# Side-chain preferences of a minibinder at a TnsA strand and helix

The surface covered by the binder consisted of an exposed β-strand and a neighbouring helix on the N-terminal region of a TnsA endonuclease from Actinomycetes. The strand offered backbone groups for pairing, and its side chains joined those of the helix in a patch of mixed hydrophobic and polar character. However plausible they seem, all structures and binding effects described here were computed, and none was measured.

Target sequence: MLLDFDPDVVALSAQPFWLRWHDGVRPRRHAPDFFVRRADGGGVVVDVRADDRIEPADAEAFAATAVACGQVGWLFRRVGVPDGVLVANVRWLARYRHPRCVGDGTLADRLVEVFAEPRSLFGGAAEVGDRIAVLPVLYHLLWCRRLVADLTGGLLGPSTAVGPAGWSR

Starting minibinder, 83 residues: GNVEVDLDFDIPVELIDLEQDGSRHYFTYETSLGYIWILIVSEDGVFLIIVEPDNPEDAFDATLDVDKDGDDYKVKITARRVN

Predicted complex (target, then binder):
Amino acid sequence: MLLDFDPDVVALSAQPFWLRWHDGVRPRRHAPDFFVRRADGGGVVVDVRADDRIEPADAEAFAATAVACGQVGWLFRRVGVPDGVLVANVRWLARYRHPRCVGDGTLADRLVEVFAEPRSLFGGAAEVGDRIAVLPVLYHLLWCRRLVADLTGGLLGPSTAVGPAGWSR
Amino acid sequence: GNVEVDLDFDIPVELIDLEQDGSRHYFTYETSLGYIWILIVSEDGVFLIIVEPDNPEDAFDATLDVDKDGDDYKVKITARRVN
């Protein structure tokens, strides 16, 4: 899994770019799901699609993306996941990917301190402040991997365990 | 071969880098709204990579039209702001 298994990953971007090409009949477009920067400086473009959900047009888009990635020195991978949970969690967190979610950083610093030991998502957030103000910052910290949670075992929710960077269950 | 690029954008755009690696050409453009556009022209295909800024304020509908004649390419990129 992109976020929870590879210590060589140093950065992740959701929907990093749009790809356009012409397939000989019509113009086509594709937006890969993720871009992963590895510790060795390498870039990996990732599309998430279950093996049994690949339509012919999808296969064509993946092939075109692989060729384009090769031309700019990136790897391309299509990964399968169990339907629903991981993709839903990552798409949810991606809504909070922008650095402006942290504002002046005050809430982020407090959240990192509160979650120095694993805590429930809502329990820790409530110690920091009002959930409407705090949750966007907490989700941003999960997106940036400054805090971590299990994204595969269930949808993110009030009781989800959240812990510090490097924490594992 | 020869590569002609025609840009039909409704916002200012600047060519900020031009590289060639054998028969492969890379054209990098930056728009006034912070988008980076990388056009790649080669025998393996013609591709346009559009990188959005961190906080895009506008969406664009973009198309790529390619006319190849032997080793020569005519590439048109049309982009229009959408609401």
């Amino acid at each position: 899994m992109l976020l929870d298994f590879d210590p060589d990953v140093v950065a992740l971007s959701a929907q990093p770019f749009w790809l356009r090409w012409h397939d000989g009949v019509r113009p086509r477009r594709h937006a890969p799901d993720f871009f992963v920067r590895r510790a060795d400086g390498g870039g990996v473009v990732v599309d998430v699609r279950a093996d049994d959900r690949i339509e012919p047009a999808d296969a064509e888009a993946f092939a075109a993306t692989a060729v384009a990635c090769g031309q700019v020195g990136w790897l391309f991978r299509r990964v399968g996941v169990p339907d629903g949970v991981l993709v839903a969690n990552v798409r949810w967190l991606a809504r909070y990917r922008h650095p402006r979610c942290v504002g002046d950083g005050t809430l982020a610093d407090r959240l990192v301190e509160v979650f120095a030991e694993p805590r429930s998502l809502f329990g820790g957030a409530a110690e920091v402040g009002d959930r409407i103000a705090v949750l966007p910052v907490l989700y941003h910290l999960l997106w940036c991997r400054r805090l971590v949670a299990d994204l595969t075992g269930g949808l993110l929710g009030p009781s989800t365990a959240v812990g510090p960077a490097g924490w594992s269950r | 071969g020869n590569v002609e690029v025609d840009l039909d954008f409704d916002i200012p755009v600047e060519l900020i880098d031009l590289e060639q690696d054998g028969s492969r050409h890379y054209f990098t453009y930056e728009t006034s709204l912070g988008y980076i556009w990388i056009l790649i022209v080669s025998e393996d295909g013609v591709f346009l990579i559009i990188v959005e800024p961190d906080n895009p304020e506008d969406a664009f509908d973009a198309t790529l039209d390619v006319d190849k004649d032997g080793d020569d390419y005519k590439v048109k990129i049309t982009a229009r702001r959408v609401n």

In the starting model, the binder's fifth strand paired with the target strand, through backbone hydrogen bonds from binder L48 to target R20 and from binder I50 to target W18. Binder F47 lay between the target's strand and helix, while binder R24, Y26, I40 and S42 gathered around Q71 on that helix. Each mutant was made from the best design so far, the incumbent, and compared with it.

## The paired strand and the surrounding sheet

The double mutant F47->W + I50->V was predicted to bind far worse than the starting design. On the binder's fifth strand, F47 had rested against target L19, W21, A64, V67, A68 and Q71, and I50 against target W18 and R20. The mutant could not be placed reliably on the target. A larger ring may have crowded the first site, or a shorter side chain may have left the second poorly covered, but this pair could not separate those effects. Neither swap was kept.

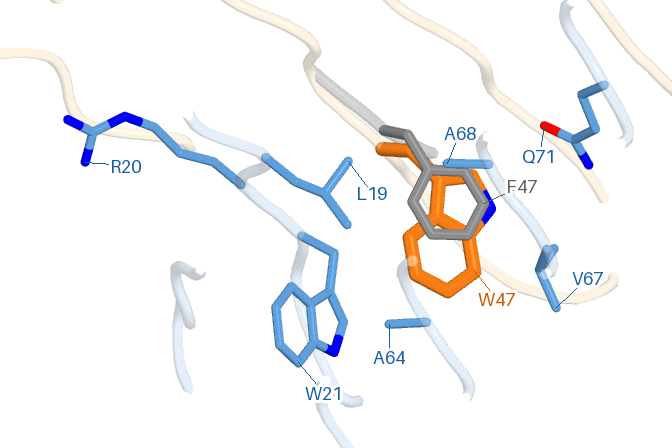
The F47->W swap, with the old side chain in gray, the new one in orange, and target L19, R20, W21, A64, V67, A68 and Q71 in blue. Here and below, any dashes link polar atoms that lie close in one sampled model; the discussion ignores those that don't recur across predictions.

I40->H, on the binder's fourth strand, was predicted to be strongly deleterious and was discarded. Isoleucine had lain against target Q71, whereas histidine yielded no dependable model of the complex. A flat, polar ring was probably a poor substitute for a branched hydrocarbon against the helix.

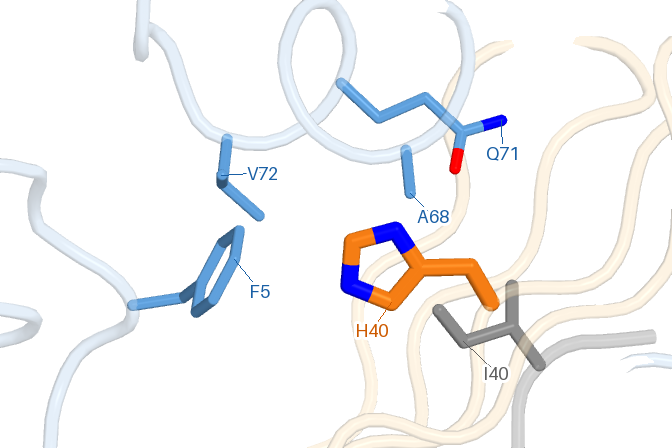
Binder I40->H beside target F5, A68, Q71 and V72.

With I49->F + I50->F, predicted binding was weaker, and the starting design remained the incumbent. Binder I49 had contacted target F17, next to the contacts of I50 with target W18 and R20; the mutant's position on the target was uncertain. Both swaps preserved hydrophobicity but replaced β-branched residues, which favor strands, with bulky rings. Shape may therefore have mattered, although neither swap could be blamed individually.

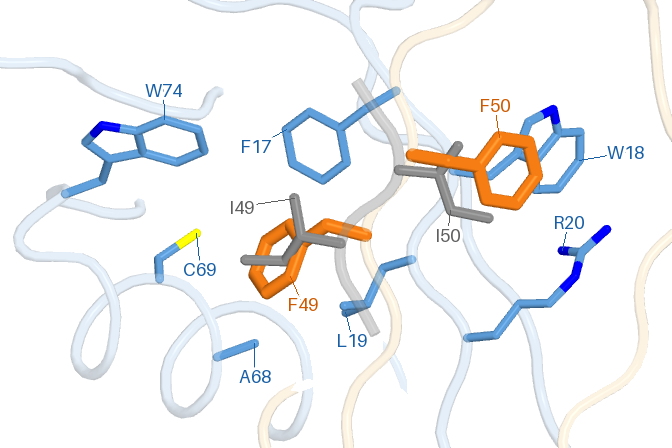
Binder I49->F + I50->F with target F17, W18, L19, R20, A68, C69 and W74.

F60->R + D71->G was predicted to be neutral and was not carried forward. F60, on the binder's sixth strand, had only grazed target R20, and arginine found no lasting contact. Binder loop position 71 had no consistent partner on the target as either aspartate or glycine. A backbone hydrogen bond appeared elsewhere, between binder E52 and target P16, without a discernible benefit. Both edited positions seemed peripheral to the interface.

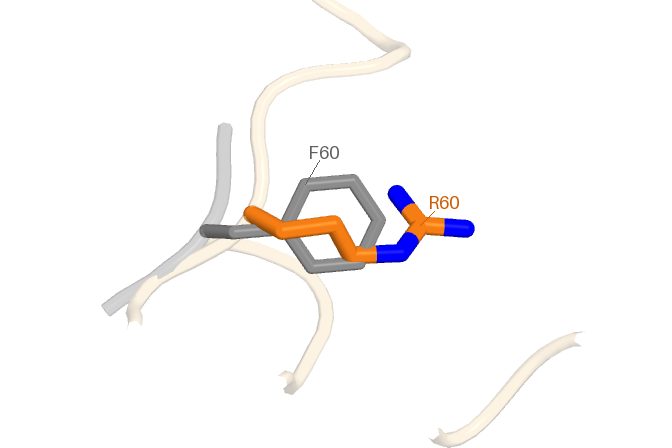
Binder F60->R, with no target residue near enough to be drawn.

The I40->V mutant was predicted to bind far worse and was also set aside. Where isoleucine had met target Q71, valine left the binder without a well-defined docking position. Valine is likewise hydrophobic and β-branched, but one carbon smaller. Taken with the histidine result, this suggested that the site needed both the reach and the aliphatic character of isoleucine.

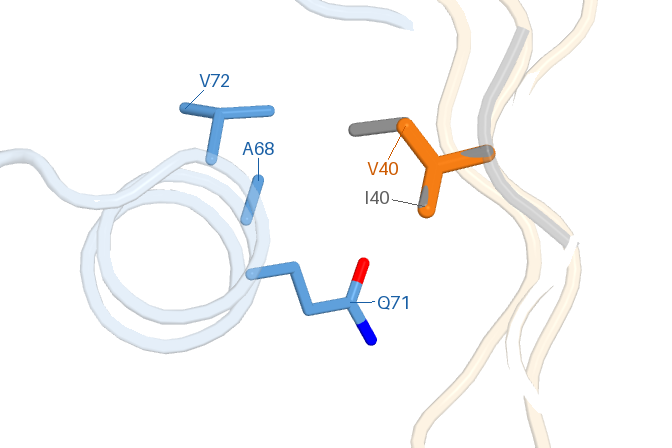
Binder I40->V facing target A68, Q71 and V72.

## The ends of the paired strand

I50->Q was predicted to be beneficial, and this mutant became the incumbent. Glutamine preserved the backbone hydrogen bond and packing with target W18, and it formed a hydrogen bond to target R20, against which isoleucine had merely rested. Binder E52 also gained a backbone hydrogen bond with target P16, and binder A62 settled against target R20. Glutamine plausibly suited this mixed surface because its methylene groups can lie along an indole ring while its amide accepts a hydrogen bond from arginine.

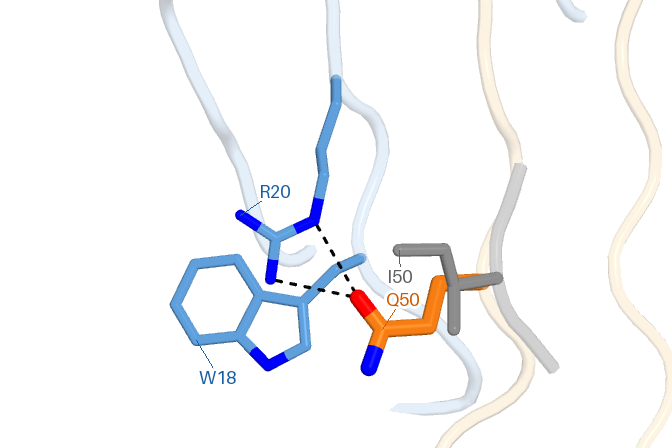
Binder I50->Q alongside target W18 and R20.

Predicted binding was much stronger with E52->I, in the loop following the binder's fifth strand. Glutamate had touched target P16 and made a hydrogen bond to target W18. Isoleucine gave up that bond, retained the backbone bond to P16, and packed across target Q15, P16, F17 and W18. Covering this proline and aromatic patch with hydrocarbon was probably worth more than a hydrogen bond from a carboxylate, which is costly to remove from water. I52 joined Q50 in the incumbent.

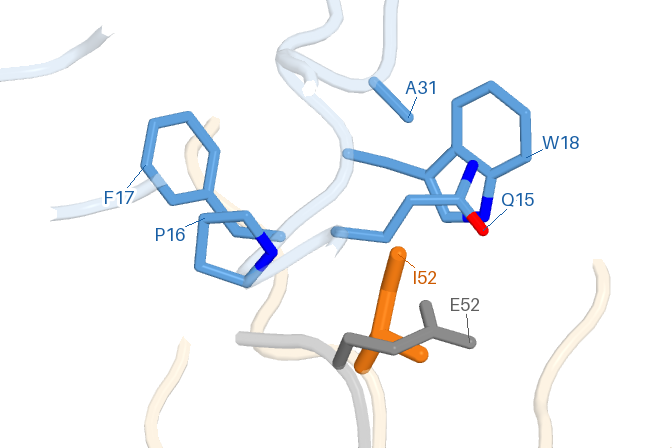
Binder E52->I among target Q15, P16, F17, W18 and A31.

V46->A, at the other end of the fifth strand, left predicted binding essentially unchanged. Valine and alanine alike made only glancing contact with target R20, W21 and H22, so trimming the side chain apparently removed little of value. The incumbent retained V46.

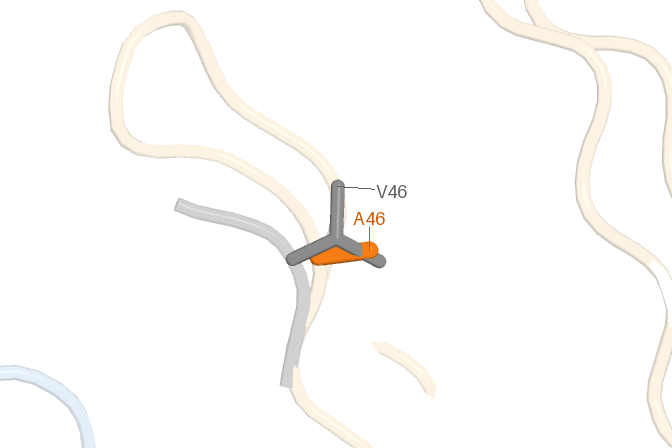
Binder V46->A, shown without target residues because none lay close enough.

## The helix face and the centre of the interface

R24->T, on the binder's third strand, was predicted to be neutral and was not adopted. Arginine had leaned on target Q71, which the shorter threonine scarcely reached. That glutamine also lost its hydrogen bond from binder S42 and its contact with binder F47. These interactions thus appeared dispensable, at least in this background.

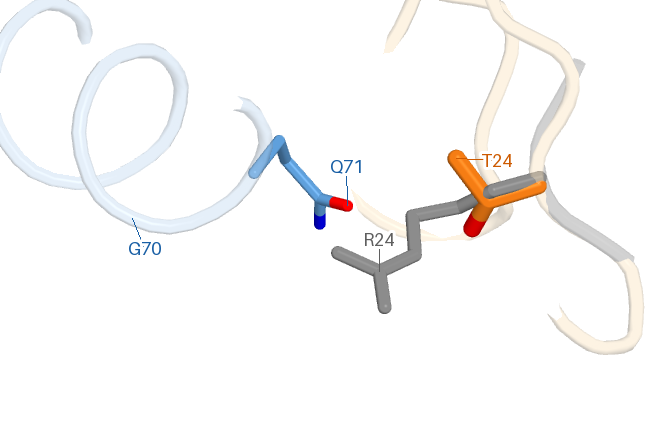
Binder R24->T near target G70 and Q71.

The S42->Y swap made predicted binding far weaker and was rejected. The small serine on the binder's fourth strand had formed a hydrogen bond to target Q71; with tyrosine, no convincing complex emerged. Since the preceding mutant had lost the same bond without evident penalty, the likelier cause was the bulk of an aromatic ring so close to the helix.

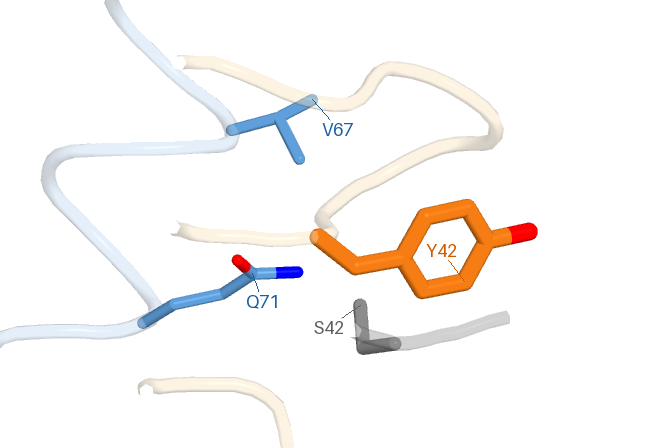
Binder S42->Y superimposed on the incumbent's pose, with target V67 and Q71.

L48->H was predicted to be highly deleterious, so leucine stayed. Binder L48 had both paired with the backbone of target R20 and packed against that residue, but the mutant had no trustworthy bound arrangement. Histidine can make the same backbone bonds, which suggested that its ring disturbed the side-chain packing that supported strand pairing.

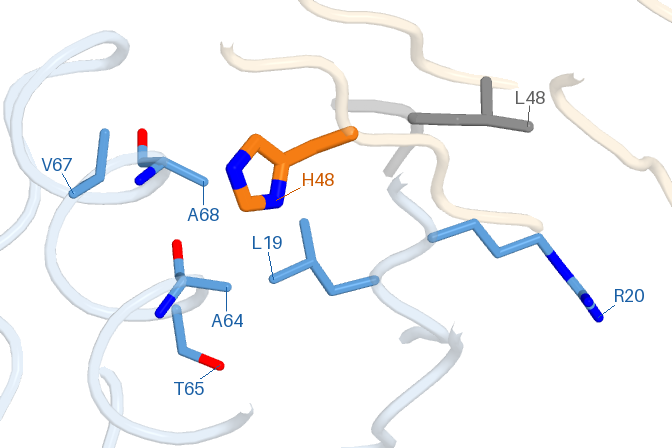
Binder L48->H laid onto the incumbent's pose, with target L19, R20, A64, T65, V67 and A68.

The F47->V mutant was predicted to bind worse and was not retained. Phenylalanine had spanned target L19 and W21 on the strand and A64, V67, A68 and Q71 on the helix, whereas valine reached only L19. The hydrogen bond from binder S42 to target Q71 and the packing of binder A62 against target R20 also disappeared. Valine seemed too short to bridge strand and helix.

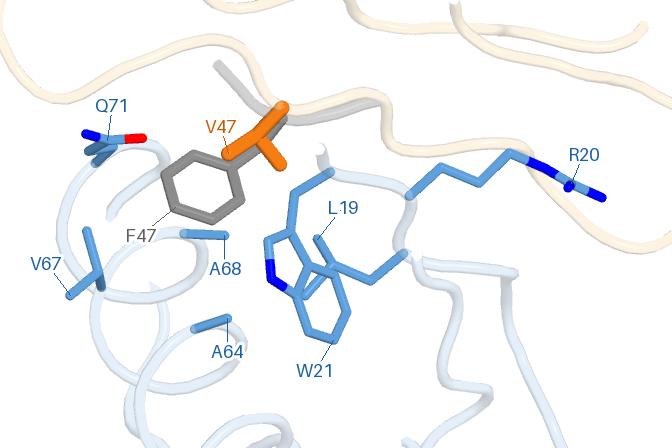
Binder F47->V with target L19, R20, W21, A64, V67, A68 and Q71.

F47->W, now made alone, gave far weaker predicted binding and left the incumbent in place. Tryptophan kept most of phenylalanine's partners but lost target A64, and binder S42 no longer bonded to target Q71. These modest changes did not explain so large a penalty, although the bigger indole may have fitted awkwardly. With valine also disfavored, the site appeared to select for size and shape as well as hydrophobicity.

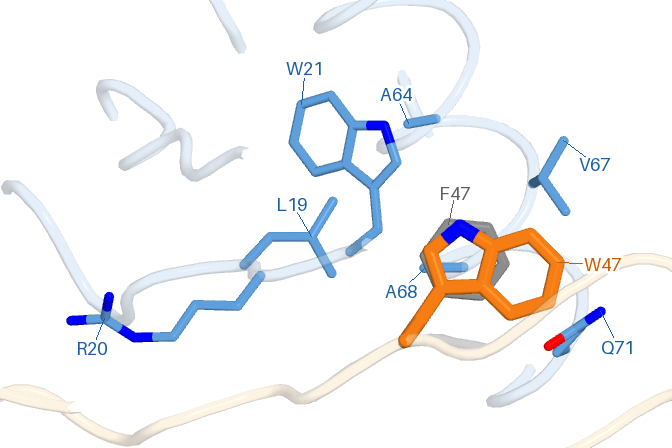
Binder F47->W as a single swap, surrounded by target L19, R20, W21, A64, V67, A68 and Q71.

## Across the strand and helix

I40->H + Q50->E was predicted to bind much worse, and both swaps were dropped. Binder H40 touched target Q71 and formed a hydrogen bond to it, but lacked the contact that I40 had made with target V72 in the incumbent. Binder E50 maintained the interactions with target W18 and formed a salt bridge to target R20 in place of glutamine's hydrogen bond. Elsewhere, binder I49 gained contact with target V72, and binder R24 ceased to pack against target Q71. The new polar bonds therefore did not guarantee improvement. Histidine was the likelier liability, given its earlier result alone, while the effect of glutamate remained unresolved.

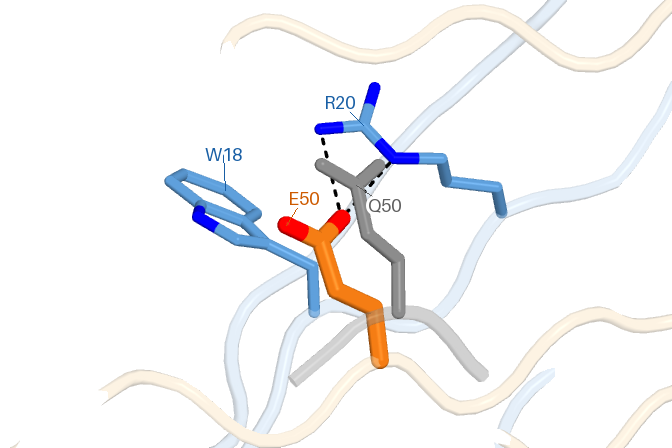
The Q50->E swap of the binder beside target W18 and R20.

Predicted binding was far weaker for L48->F, which was discarded. The backbone pairing and packing of leucine with target R20 gave way to a complex that could not be modelled with confidence. Because nonpolar phenylalanine fared poorly, as histidine had, polarity alone could not account for both results. Binder position 48 more probably lacked room for a rigid ring.

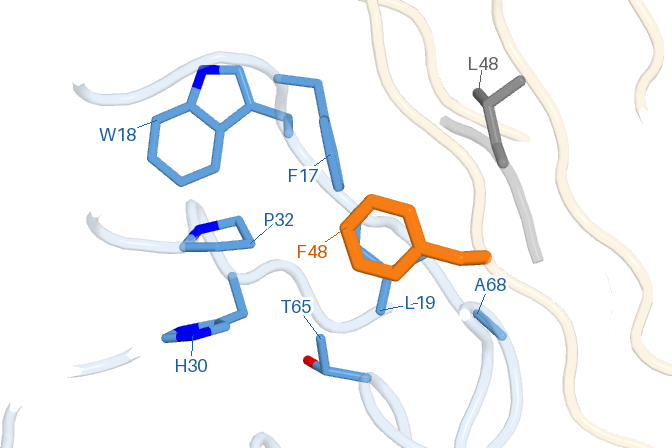
Binder L48->F overlaid on the incumbent's pose, with target F17, W18, L19, H30, P32, T65 and A68.

D44->V + Q50->I was predicted to be strongly deleterious and was not carried forward. In a binder loop, D44 had only skimmed target V67 and Q71, whereas valine packed against V67. Restoring I50 preserved the contacts with target W18 but exchanged the hydrogen bond to target R20 for simple packing. Target Q71 also lost its bond from binder S42 and its contact with binder F47. Undoing the favorable glutamine swap probably contributed, but the share due to V44 was not isolated.

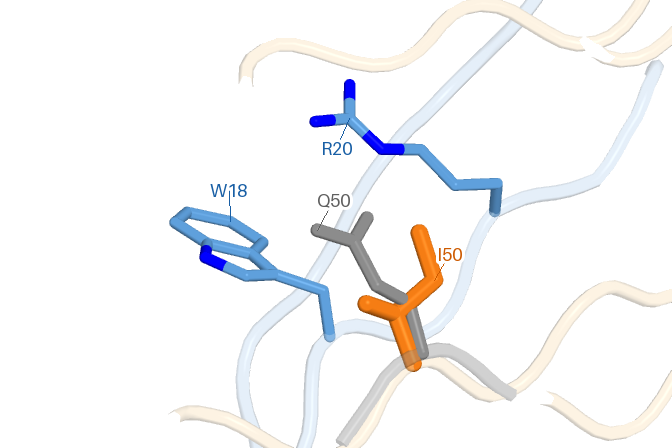
The Q50->I swap of the binder next to target W18 and R20.

Y26->V + D44->E was predicted to bind better, and both swaps entered the incumbent. Y26, on the binder's third strand, had packed against target Q71 and bonded to its backbone, whereas valine only brushed target Q71 and V72. Binder E44, a methylene longer than aspartate, turned marginal contacts into packing against target V67 and a hydrogen bond to Q71. Binder R24 now bonded to the Q71 backbone, and binder I40 gained contact with target A68. In exchange, binder F47 lost contact with target Q71, and binder L64 with target R20 and W21. A smaller residue at one position and a longer one at the other may have let the sheet settle differently against the helix, but the benefit could be assigned only to the pair.

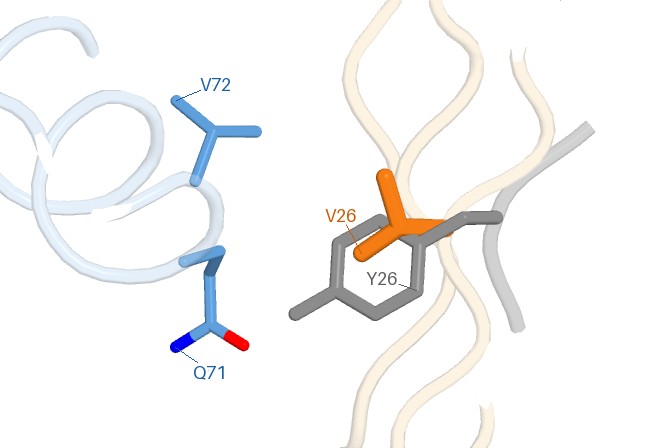
The Y26->V swap of the binder opposite target Q71 and V72.

## The interface as a whole

The best design overall carried Y26->V + D44->E + I50->Q + E52->I. It was predicted to bind far better than the starting design, and its interface was modelled with confidence.

Final sequence: GNVEVDLDFDIPVELIDLEQDGSRHVFTYETSLGYIWILIVSEEGVFLIQVIPDNPEDAFDATLDVDKDGDDYKVKITARRVN

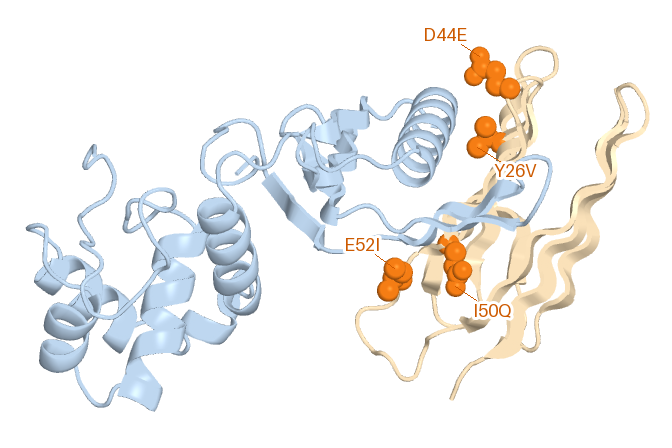
The whole final complex, with the target in pale blue, the binder in pale orange, and side chains that differ from the start as orange spheres.

Along the target strand, the predictions favored backbone pairing from binder positions 48, 50 and 52 to target R20, W18 and P16, respectively. The preferred side chains were leucine at 48, a glutamine at 50 that could both cover W18 and bond to R20, and a hydrophobic isoleucine at 52 over the target's Q15 to W18 patch. Binder I49 added packing against target F17 and W74, and binder A62 further engaged target R20.

Toward the helix, they favored phenylalanine at binder position 47, bridging strand and helix, and isoleucine at 40, against target A68, Q71 and V72. Glutamate at binder position 44, reaching target V67 and Q71, was favored in combination with valine at 26, an arrangement in which binder R24 bonded to the Q71 backbone. Binder positions 46, 60 and 71 appeared indifferent to the swaps tried. The predictions argued against valine or histidine at binder position 40, a bulky ring at 42 or 48, paired phenylalanines at 49 and 50, and either shrinking or enlarging the phenylalanine at 47.